# Antibody binding at the strand and loop surface of a Cuniculiplasma ABM domain

The antibody Fv reviewed here covers a mixed surface on an ABM domain-containing protein from Cuniculiplasma: a long loop bearing an arginine, a hydrophobic patch formed by strands and helices, and a charged helical rim. Every structure and change in binding described is a computed prediction rather than an experimental observation.

Target sequence: MIVVENRIRVSKDFRNEFEERFKNRQSNLKKFNGFVRNYILKPTGTDDEYVVMTLWESRKDFDSWTDSADFKESHSMPMPQGSILDRPVLKIHEVIQEI

Starting antibody: VH: EVQLVESGGGLVQPGGSLRLSCAASGFTFSDSNMHWVRQATGKGLEWVSGIYDSGFTEYPDSVKGRFTISRENAKNSLYLQMNSLRAGDTAVYYCARAPSNFFNGSDRMDVWGQGTTVTVSS VL: DIQMTQSPSTLSASVGDRVTITCRASQSIIDLLAWYQQKPGKAPKLLIYKASKLASGVPSRFSGSGSGTEFTLTISSLQPDDFATYYCKQSYEGDTFGQGTKVEIK

Folding the sequences together gives this model.
Amino acid sequence: MIVVENRIRVSKDFRNEFEERFKNRQSNLKKFNGFVRNYILKPTGTDDEYVVMTLWESRKDFDSWTDSADFKESHSMPMPQGSILDRPVLKIHEVIQEI
Amino acid sequence: EVQLVESGGGLVQPGGSLRLSCAASGFTFSDSNMHWVRQATGKGLEWVSGIYDSGFTEYPDSVKGRFTISRENAKNSLYLQMNSLRAGDTAVYYCARAPSNFFNGSDRMDVWGQGTTVTVSS
Amino acid sequence: DIQMTQSPSTLSASVGDRVTITCRASQSIIDLLAWYQQKPGKAPKLLIYKASKLASGVPSRFSGSGSGTEFTLTISSLQPDDFATYYCKQSYEGDTFGQGTKVEIK
């Protein structure tokens, strides 16, 4: 099982618009083989980093999703001007323990 | 039908300035991340700037502070303002498109222009 | 900055040969590696992205592999159209091209 994190620094002025992208979207992730769970993590305090965290049974399952038409469609919307403060950071980790 | 056409290259003296343009057609320009990549004669490729659909801009240290990337989405146009030019900036300058992607804004530069030549010579 | 080192710098081969070009990153870039082909006087052309994904319209004799710091471009049976210079590029942190590998006719 792997954890995929896309870490995105978002301008304070655009937090609500960024978050609305996830609230009004019907999740298609549950239809994909190997999908486990998805978290959209909001920064606390003075931090500005959001984390889109997705858990998959395997790296291959994640790659199948990123190659899908559903992925391309959901990621085709442009970001608002001034909304992103840095290059997004991708992290992939293997889960070695779950309780 | 997807095209990128660069213009604005030419001969300039050291310390001078030039503005490059890239006209885009055949795709939704505002949905794409855009880049400038240069190549000196007989040398390899060097990334010189990127601009995201969000307006976020990036530069390597070699041009930071001297070059400014910008875009006009209403005109389907990308620009590179080059100031304080020096001999090492002599190259063919390409504009390139990368699809918008939350994971990476430049992971595949899938459309390239034919380039415009900048020559910095005294 | 992430440095990309290609090997070899120049390669002589015949039509029909299997050709292998390697690219090494100075730190892990996961799979954020692309391969480009360039012929003299022409713009680069995307071949491979995400280390192993074939770009649209690229012949299946091209393949890519690797993750982390070491990556390989393979041409399974070299064709006359494949004599060109090949560049790898990382996109994990900024964008850095390798120095290129020129594939020449033997």
């Amino acid at each position: 099982m792997i954890v995929v994190e896309n870490r995105i620094r978002v301008s304070k002025d655009f937090r609500n618009e960024f978050e609305e992208r996830f609230k009004n979207r019907q999740s298609n992730l549950k239809k994909f083989n190997g999908f486990v769970r998805n978290y959209i993590l909001k920064p606390t305090g003075t931090d500005d980093e959001y984390v889109v965290m997705t858990l998959w049974e395997s790296r291959k399952d994640f790659d199948s999703w990123t190659d899908s038409a559903d992925f391309k469609e959901s990621h085709s919307m442009p970001m608002p001007q001034g909304s992103i403060l840095d290059r997004p950071v991708l992290k992939i980790h293997e889960v070695i323990q779950e309780i | 039908e997807v095209q990128l056409v660069e213009s604005g290259g030419g001969l300039v003296q050291p310390g001078g300035s030039l503005r490059l343009s890239c006209a885009a057609s055949g795709f939704t320009f505002s949905d794409s991340n855009m880049h400038w990549v240069r190549q000196a004669t007989g040398k390899g490729l060097e990334w010189v700037s990127g601009i995201y659909d969000s307006g976020f801009t990036e530069y390597p240290d070699s041009v930071k502070g001297r070059f400014t990337i910008s875009r006009e989405n209403a005109k389907n146009s990308l620009y590179l303002q080059m100031n304080s030019l020096r001999a090492g900036d002599t190259a063919v300058y390409y504009c390139a498109r990368a699809p918008s992607n939350f994971f990476n804004g430049s992971d595949r530069m899938d459309v390239w222009g034919q380039g415009t030549t900048v020559t910095v010579s005294s | 900055d992430i440095q990309m080192t290609q090997s070899p710098s120049t390669l002589s081969a015949s039509v029909g040969d299997r050709v292998t070009i390697t690219c090494r990153a100075s730190q892990s870039i996961i799979d954020l590696l692309a391969w480009y082909q360039q012929k003299p006087g022409k713009a680069p052309k995307l071949l491979i992205y995400k280390a192993s994904k074939l770009a649209s319209g690229v012949p299946s004799r091209f393949s890519g592999s690797g993750s982390g710091t070491e990556f390989t471009l393979t041409i399974s049976s070299l064709q006359p159209d494949d004599f060109a210079t090949y560049y790898c590029k990382q996109s994990y942190e900024g964008d850095t091209f390798g120095q290129g590998t020129k594939v020449e006719i033997k």

Numbering runs sequentially along each chain. Antibody residues are marked heavy or light, and all others belong to the target.

At the start, heavy CDR-H2 follows the loop from Pro78 to Pro88, heavy CDR-H3 reaches the hydrophobic patch, and both chains converge on Arg87. Light Asp31, light Lys50 and light Lys53 form salt bridges with the rim.

## Around Arg87 and the adjoining strand

The first variant is heavy Asp107→Tyr + light Gly94→Lys. The aspartate, in CDR-H3, has no stable target contact, while the glycine, in CDR-L3, hydrogen-bonds to Arg87 through its backbone. The pair comes out ahead in the prediction and becomes the running best. The lysine keeps the backbone bond, the tyrosine finds no lasting partner, and light Leu32 now meets Leu90. These contacts do not reveal which mutation helps.

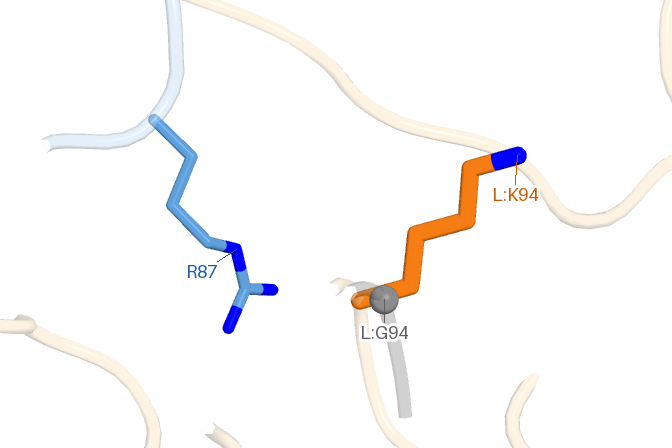
Light Gly94→Lys beside target Arg87, with the old residue in gray, the new in orange and the target in blue. In every panel, a dashed line is a polar contact in that particular model; the description keeps to bonds found in a majority of the models.

Heavy Tyr52→Thr + light Tyr92→Leu replaces a CDR-H2 tyrosine that rests against and hydrogen-bonds to Arg87, and a CDR-L3 tyrosine bonded to the Leu90 backbone. This variant ranks far worse than the running best. The threonine loses contact, the leucine only grazes Arg87, and light Ile30 and light Leu32 lose their hold on the strand. The smaller side chains probably leave this region poorly supported, though their separate effects are unknown.

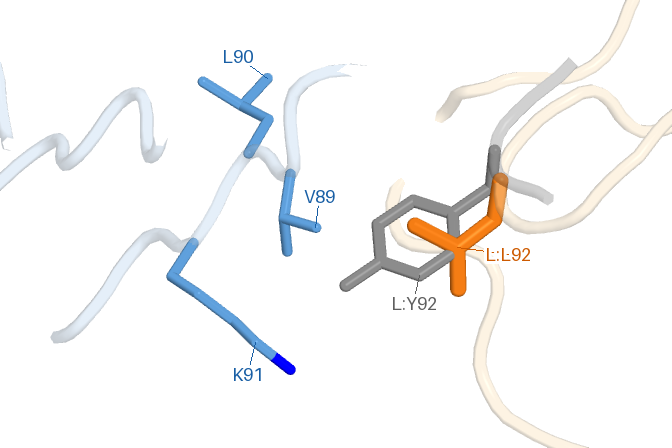
Light Tyr92→Leu with target Val89, Leu90 and Lys91.

In heavy Ser30→Asn + light Lys94→Tyr, the original CDR-H1 serine just brushes Pro78 and the lysine's backbone bonds to Arg87. The ranking hardly moves, so neither mutation is kept. Both contacts persist, as might be expected for a peripheral touch and a bond that needs no particular side chain.

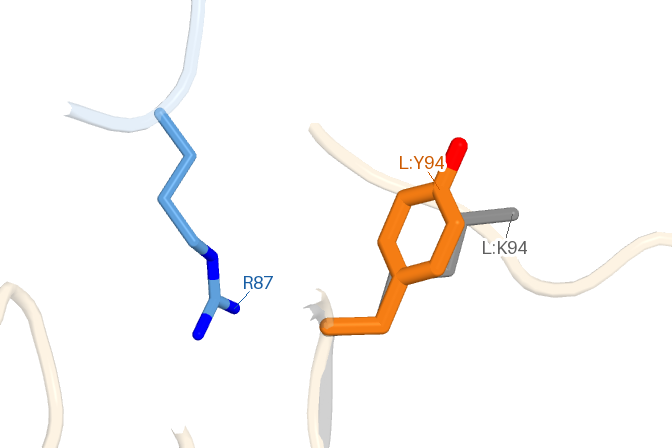
Light Lys94→Tyr next to target Arg87.

Light Lys94→Gly restores the starting residue at that same backbone contact. It ranks about level with the running best, and the lysine stays. Glycine makes only faint contact with Arg87 here. Because this variant differs from the start by heavy Asp107→Tyr alone, that mutation probably supplied most of the earlier gain, for reasons the contacts leave unclear.

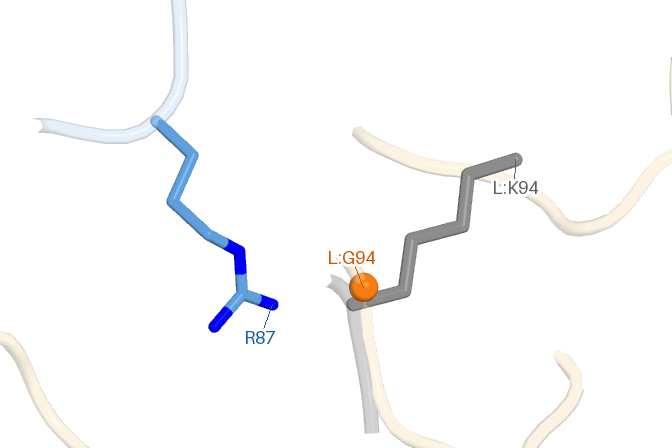
Light Lys94→Gly next to target Arg87.

Heavy Ser106→Gly removes a CDR-H3 side chain that only skims Arg87. The prediction is essentially unchanged, and the serine is retained. Glycine has no stable contact, while heavy Tyr107 settles against Arg87, suggesting that the serine contributes little or is easily compensated for.

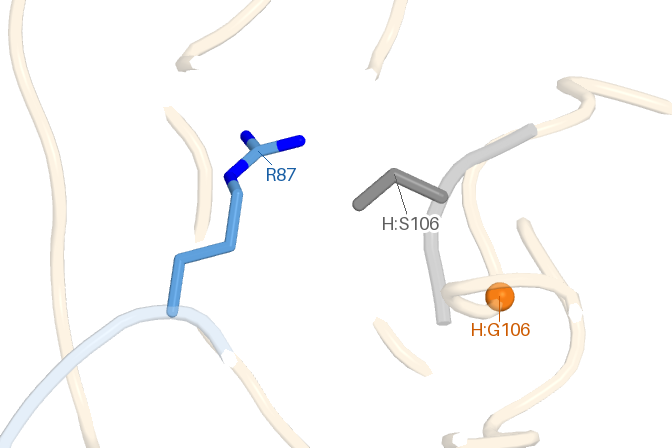
Heavy Ser106→Gly near target Arg87.

## The hydrophobic patch and its borders

Heavy Asn101→Ile alters a CDR-H3 residue in glancing contact with helical Phe71 and His75. It ranks about the same and is not adopted. Isoleucine leans on Phe71, but the backbone bond from heavy Phe102 to Asn6 disappears and light Lys53 loosens against Asp67. The gain and losses may cancel.

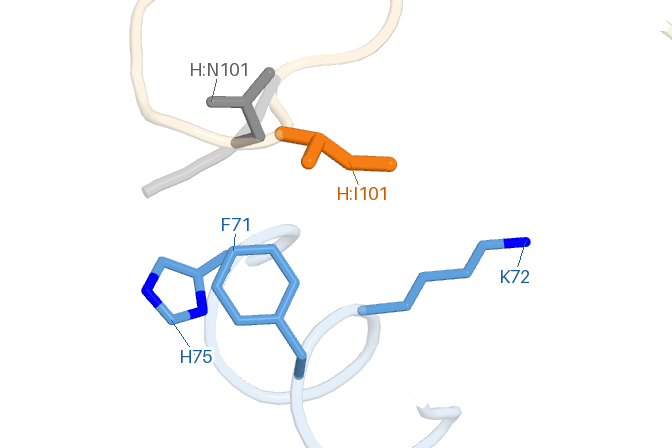
Heavy Asn101→Ile with target Phe71, Lys72 and His75.

Light Ile30→Asp changes the CDR-L1 residue lying across Leu90 and Ile92. The variant falls far behind in the prediction. Aspartate scarcely reaches Leu90 and Lys91, and light Leu32 also loses Leu90. Despite some new heavy-chain contacts, trading a hydrophobic side chain for a charge appears costly on this nonpolar stretch of strand.

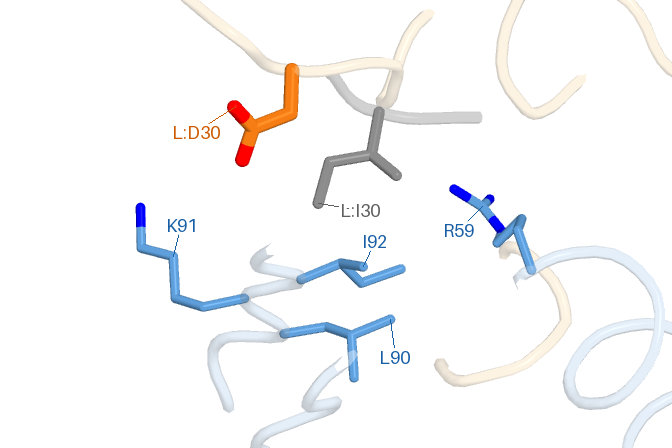
Light Ile30→Asp with target Arg59, Leu90, Lys91 and Ile92.

Heavy Phe102→Ser replaces a CDR-H3 residue that touches His75 and bonds to Asn6 through its backbone. The variant roughly ties with the running best, which stands. Serine holds no steady contact, and light Leu32 slips off Leu90. The contacts do not explain why these losses cost so little.

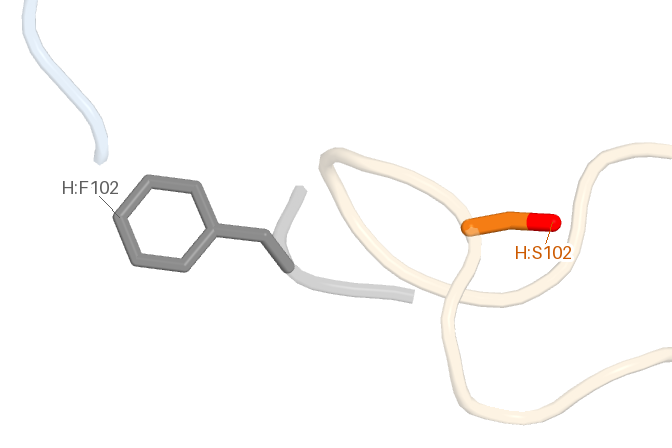
Heavy Phe102→Ser, with the old binder laid onto the new pose and no target residue near enough to draw.

Heavy Phe102→Leu puts an aliphatic side chain at the same site by His75 and Asn6. Again the ranking barely shifts, and phenylalanine remains. Leucine preserves the backbone bond and reaches Ile8 and Met79. Together with the serine result, this suggests that the ring is dispensable.

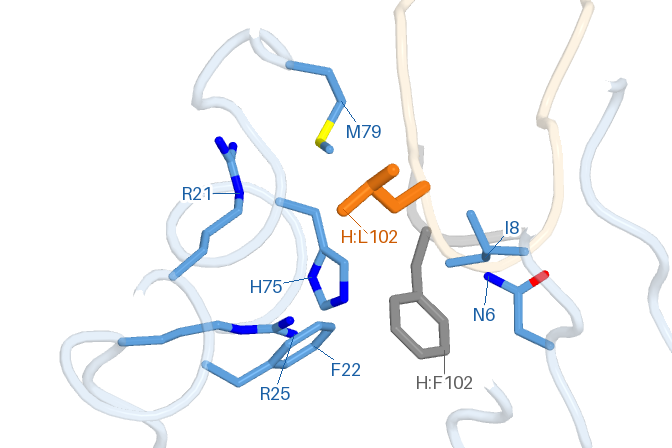
Heavy Phe102→Leu among target residues including Asn6, Ile8, Phe22, His75 and Met79.

Heavy Glu58→Val + heavy Phe103→Gly changes a CDR-H2 glutamate salt-bridged to Arg87 and a CDR-H3 ring nestled among Asn6, Phe62, Trp65, Phe71 and Leu90. It ranks far lower. The antibody cannot be placed reliably, so its new contacts are unknown. Losing the charge pair, the hydrophobic filling or both could be responsible.

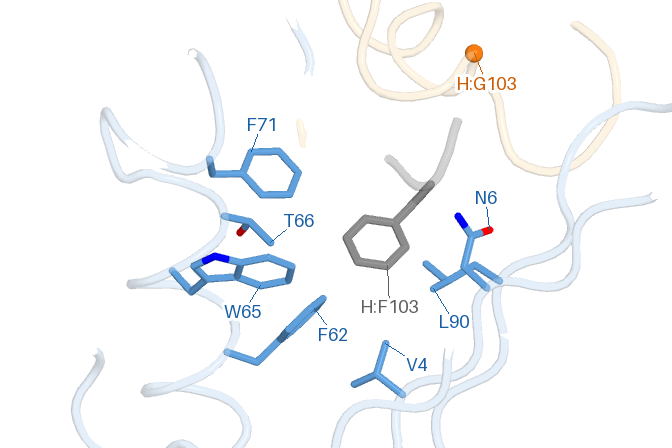
Heavy Phe103→Gly laid onto the earlier design's pose, among target residues including Phe62, Trp65, Phe71 and Leu90.

## The loop from Pro78 to Pro88 and its neighbors

The next variant is heavy Asp53→Leu + light Tyr92→Ile. The CDR-H2 aspartate touches Pro78, hydrogen-bonds to the Met79 backbone and uses its own backbone to bond to Gln81, while the tyrosine bonds to the Leu90 backbone. The pair comes out far behind. Leucine retains only the Pro78 contact, and isoleucine merely brushes Arg87 and Leu90. Lost hydrogen bonds at either site may account for the drop.

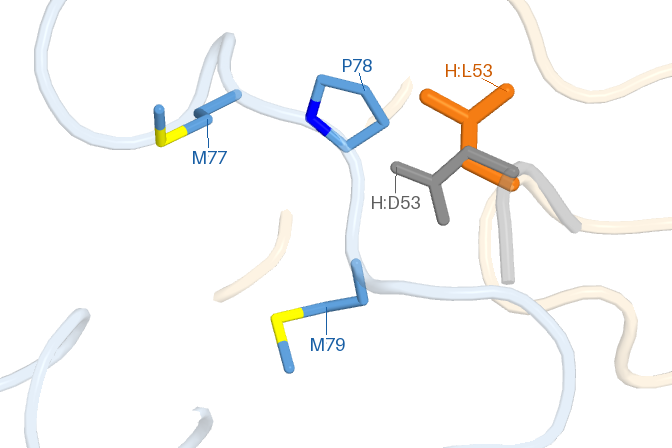
Heavy Asp53→Leu with target Met77, Pro78 and Met79.

Heavy Asp53→Trp changes only that partner of Pro78, Met79 and Gln81. It too ranks far worse. Tryptophan lies against Met79 and Ile84 but makes neither hydrogen bond. This loop seems to prefer a small polar partner for its backbone over added hydrophobic bulk.

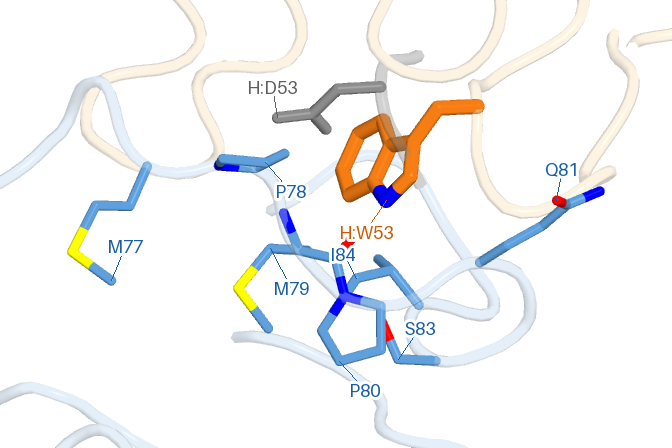
Heavy Asp53→Trp along the target loop, including Pro78, Met79, Gln81 and Ile84.

Light Ser91→Tyr enlarges a CDR-L3 residue whose backbone bonds to Arg87. It comes out about even and is not carried forward. The bond survives, heavy Asn101 gains contact with His75, and light Lys53 eases away from Asp67. The ring finds no target partner, which probably explains its lack of effect.

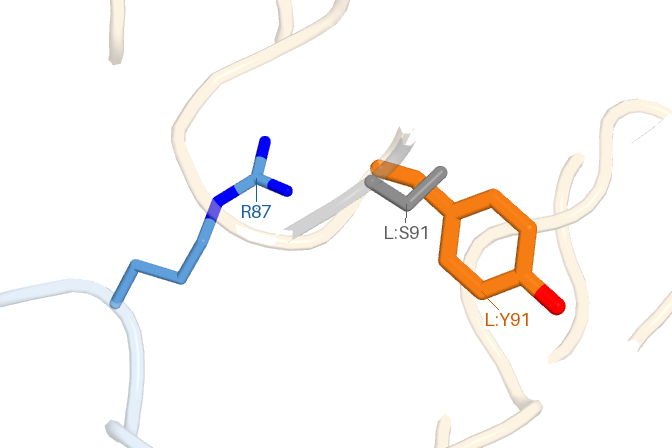
Light Ser91→Tyr beside target Arg87.

In heavy Ser54→Arg + heavy Asn101→Arg, the original CDR-H2 serine touches Ile84 and shares a backbone-to-backbone bond with Gly82, while the asparagine skims Phe71 and His75. The ranking is much the same, leaving the running best in place. Heavy Arg54 keeps the serine's contacts and adds Met79, and heavy Arg101 bonds to the Ser76 backbone. Losses elsewhere, at Pro78, Asn6 and Leu90, may offset these additions.

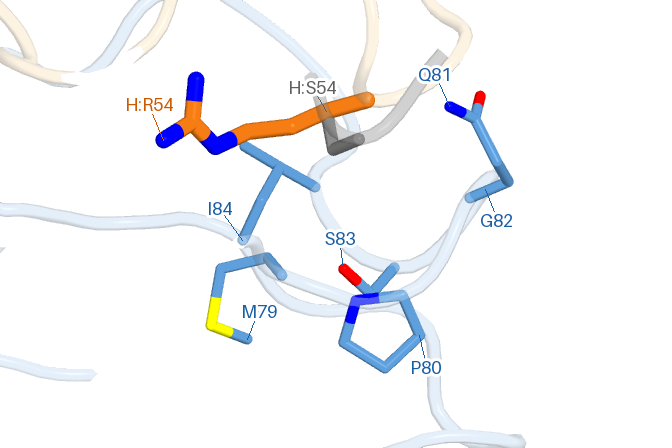
Heavy Ser54→Arg along target residues Met79 through Ile84.

Heavy Asp53→Asn + heavy Phe103→Thr alters both the aspartate bonded to Met79 and Gln81 and the ring seated in the hydrophobic patch. The prediction puts it far behind. Asparagine keeps only the Met79 bond, and threonine makes slight contact with Asn6 and Pro88. Vacating the aromatic cluster is a plausible cause, but the reduced loop contact may matter too.

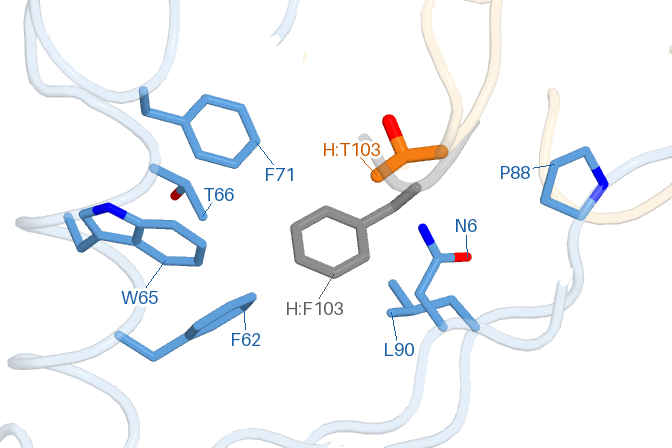
Heavy Phe103→Thr among target residues including Asn6, Phe62, Trp65, Phe71 and Pro88.

Heavy Phe102→Asp + light Asp95→Ser replaces the residue contacting Asn6 and His75 along with a CDR-L3 aspartate salt-bridged to Arg87. This variant ranks much lower. Neither new residue holds a target contact. Since heavy position 102 tolerates serine and leucine, the missing salt bridge is the likelier cause, although a new charge near the hydrophobic patch could also hurt.

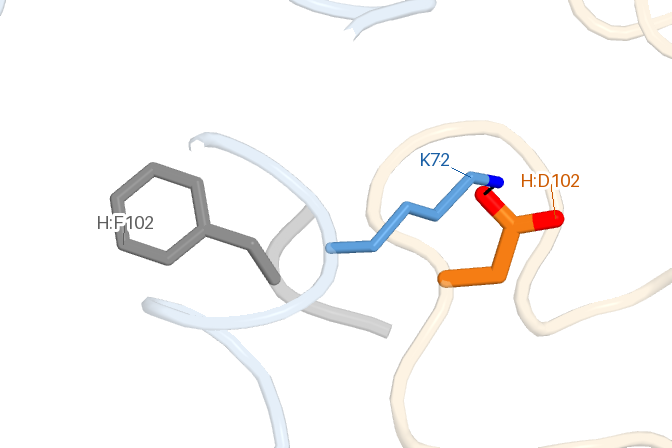
Heavy Phe102→Asp near target Lys72, with the old binder laid onto the new pose.

Heavy Tyr52→Phe removes the hydroxyl from the residue that lies against Arg87 and hydrogen-bonds to it. The variant ranks higher and becomes the running best. Phenylalanine gives up the bond but contacts Ile84 and Pro88 as well as Arg87. A nonpolar ring seems to suit this part of the loop, whereas the earlier threonine was probably too short to reach it.

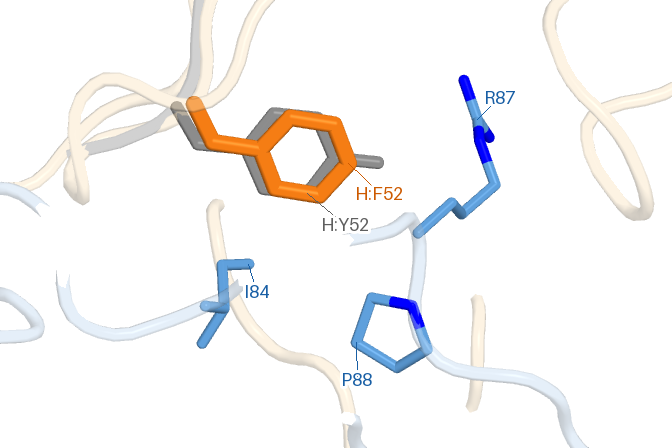
Heavy Tyr52→Phe with target Ile84, Arg87 and Pro88.

## The whole interface

The best design overall carries heavy Tyr52→Phe + heavy Asp107→Tyr + light Gly94→Lys. It ranks better than the start, and its interface is predicted with moderate confidence.

Final antibody: VH: EVQLVESGGGLVQPGGSLRLSCAASGFTFSDSNMHWVRQATGKGLEWVSGIFDSGFTEYPDSVKGRFTISRENAKNSLYLQMNSLRAGDTAVYYCARAPSNFFNGSYRMDVWGQGTTVTVSS VL: DIQMTQSPSTLSASVGDRVTITCRASQSIIDLLAWYQQKPGKAPKLLIYKASKLASGVPSRFSGSGSGTEFTLTISSLQPDDFATYYCKQSYEKDTFGQGTKVEIK

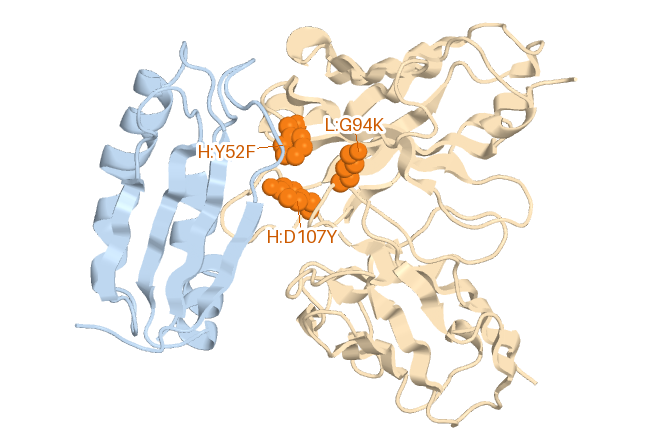
The final complex, with the target in pale blue, the antibody in pale orange and side chains that differ from the start as orange spheres.

The clearest preferences in the predictions come from single mutations: phenylalanine at heavy 52 against the loop, a small hydrogen-bonding aspartate at heavy 53, and hydrophobic isoleucine at light 30 over Leu90 and Ile92. Heavy Tyr107, which rests on Arg87 in the final model, also appears helpful.

Paired mutations argue, less certainly, for keeping the heavy Phe103 ring in the hydrophobic patch, light Tyr92 bonded to the strand, and the acidic heavy Glu58 and light Asp95 around Arg87. Heavy positions 30, 54, 101, 102 and 106 and light positions 91 and 94 tolerate some substitution without evident gain.

The predictions favor designs that avoid a negative charge at light 30, hydrophobic bulk at heavy 53, and combinations that strip away the central rings or the salt bridges to Arg87.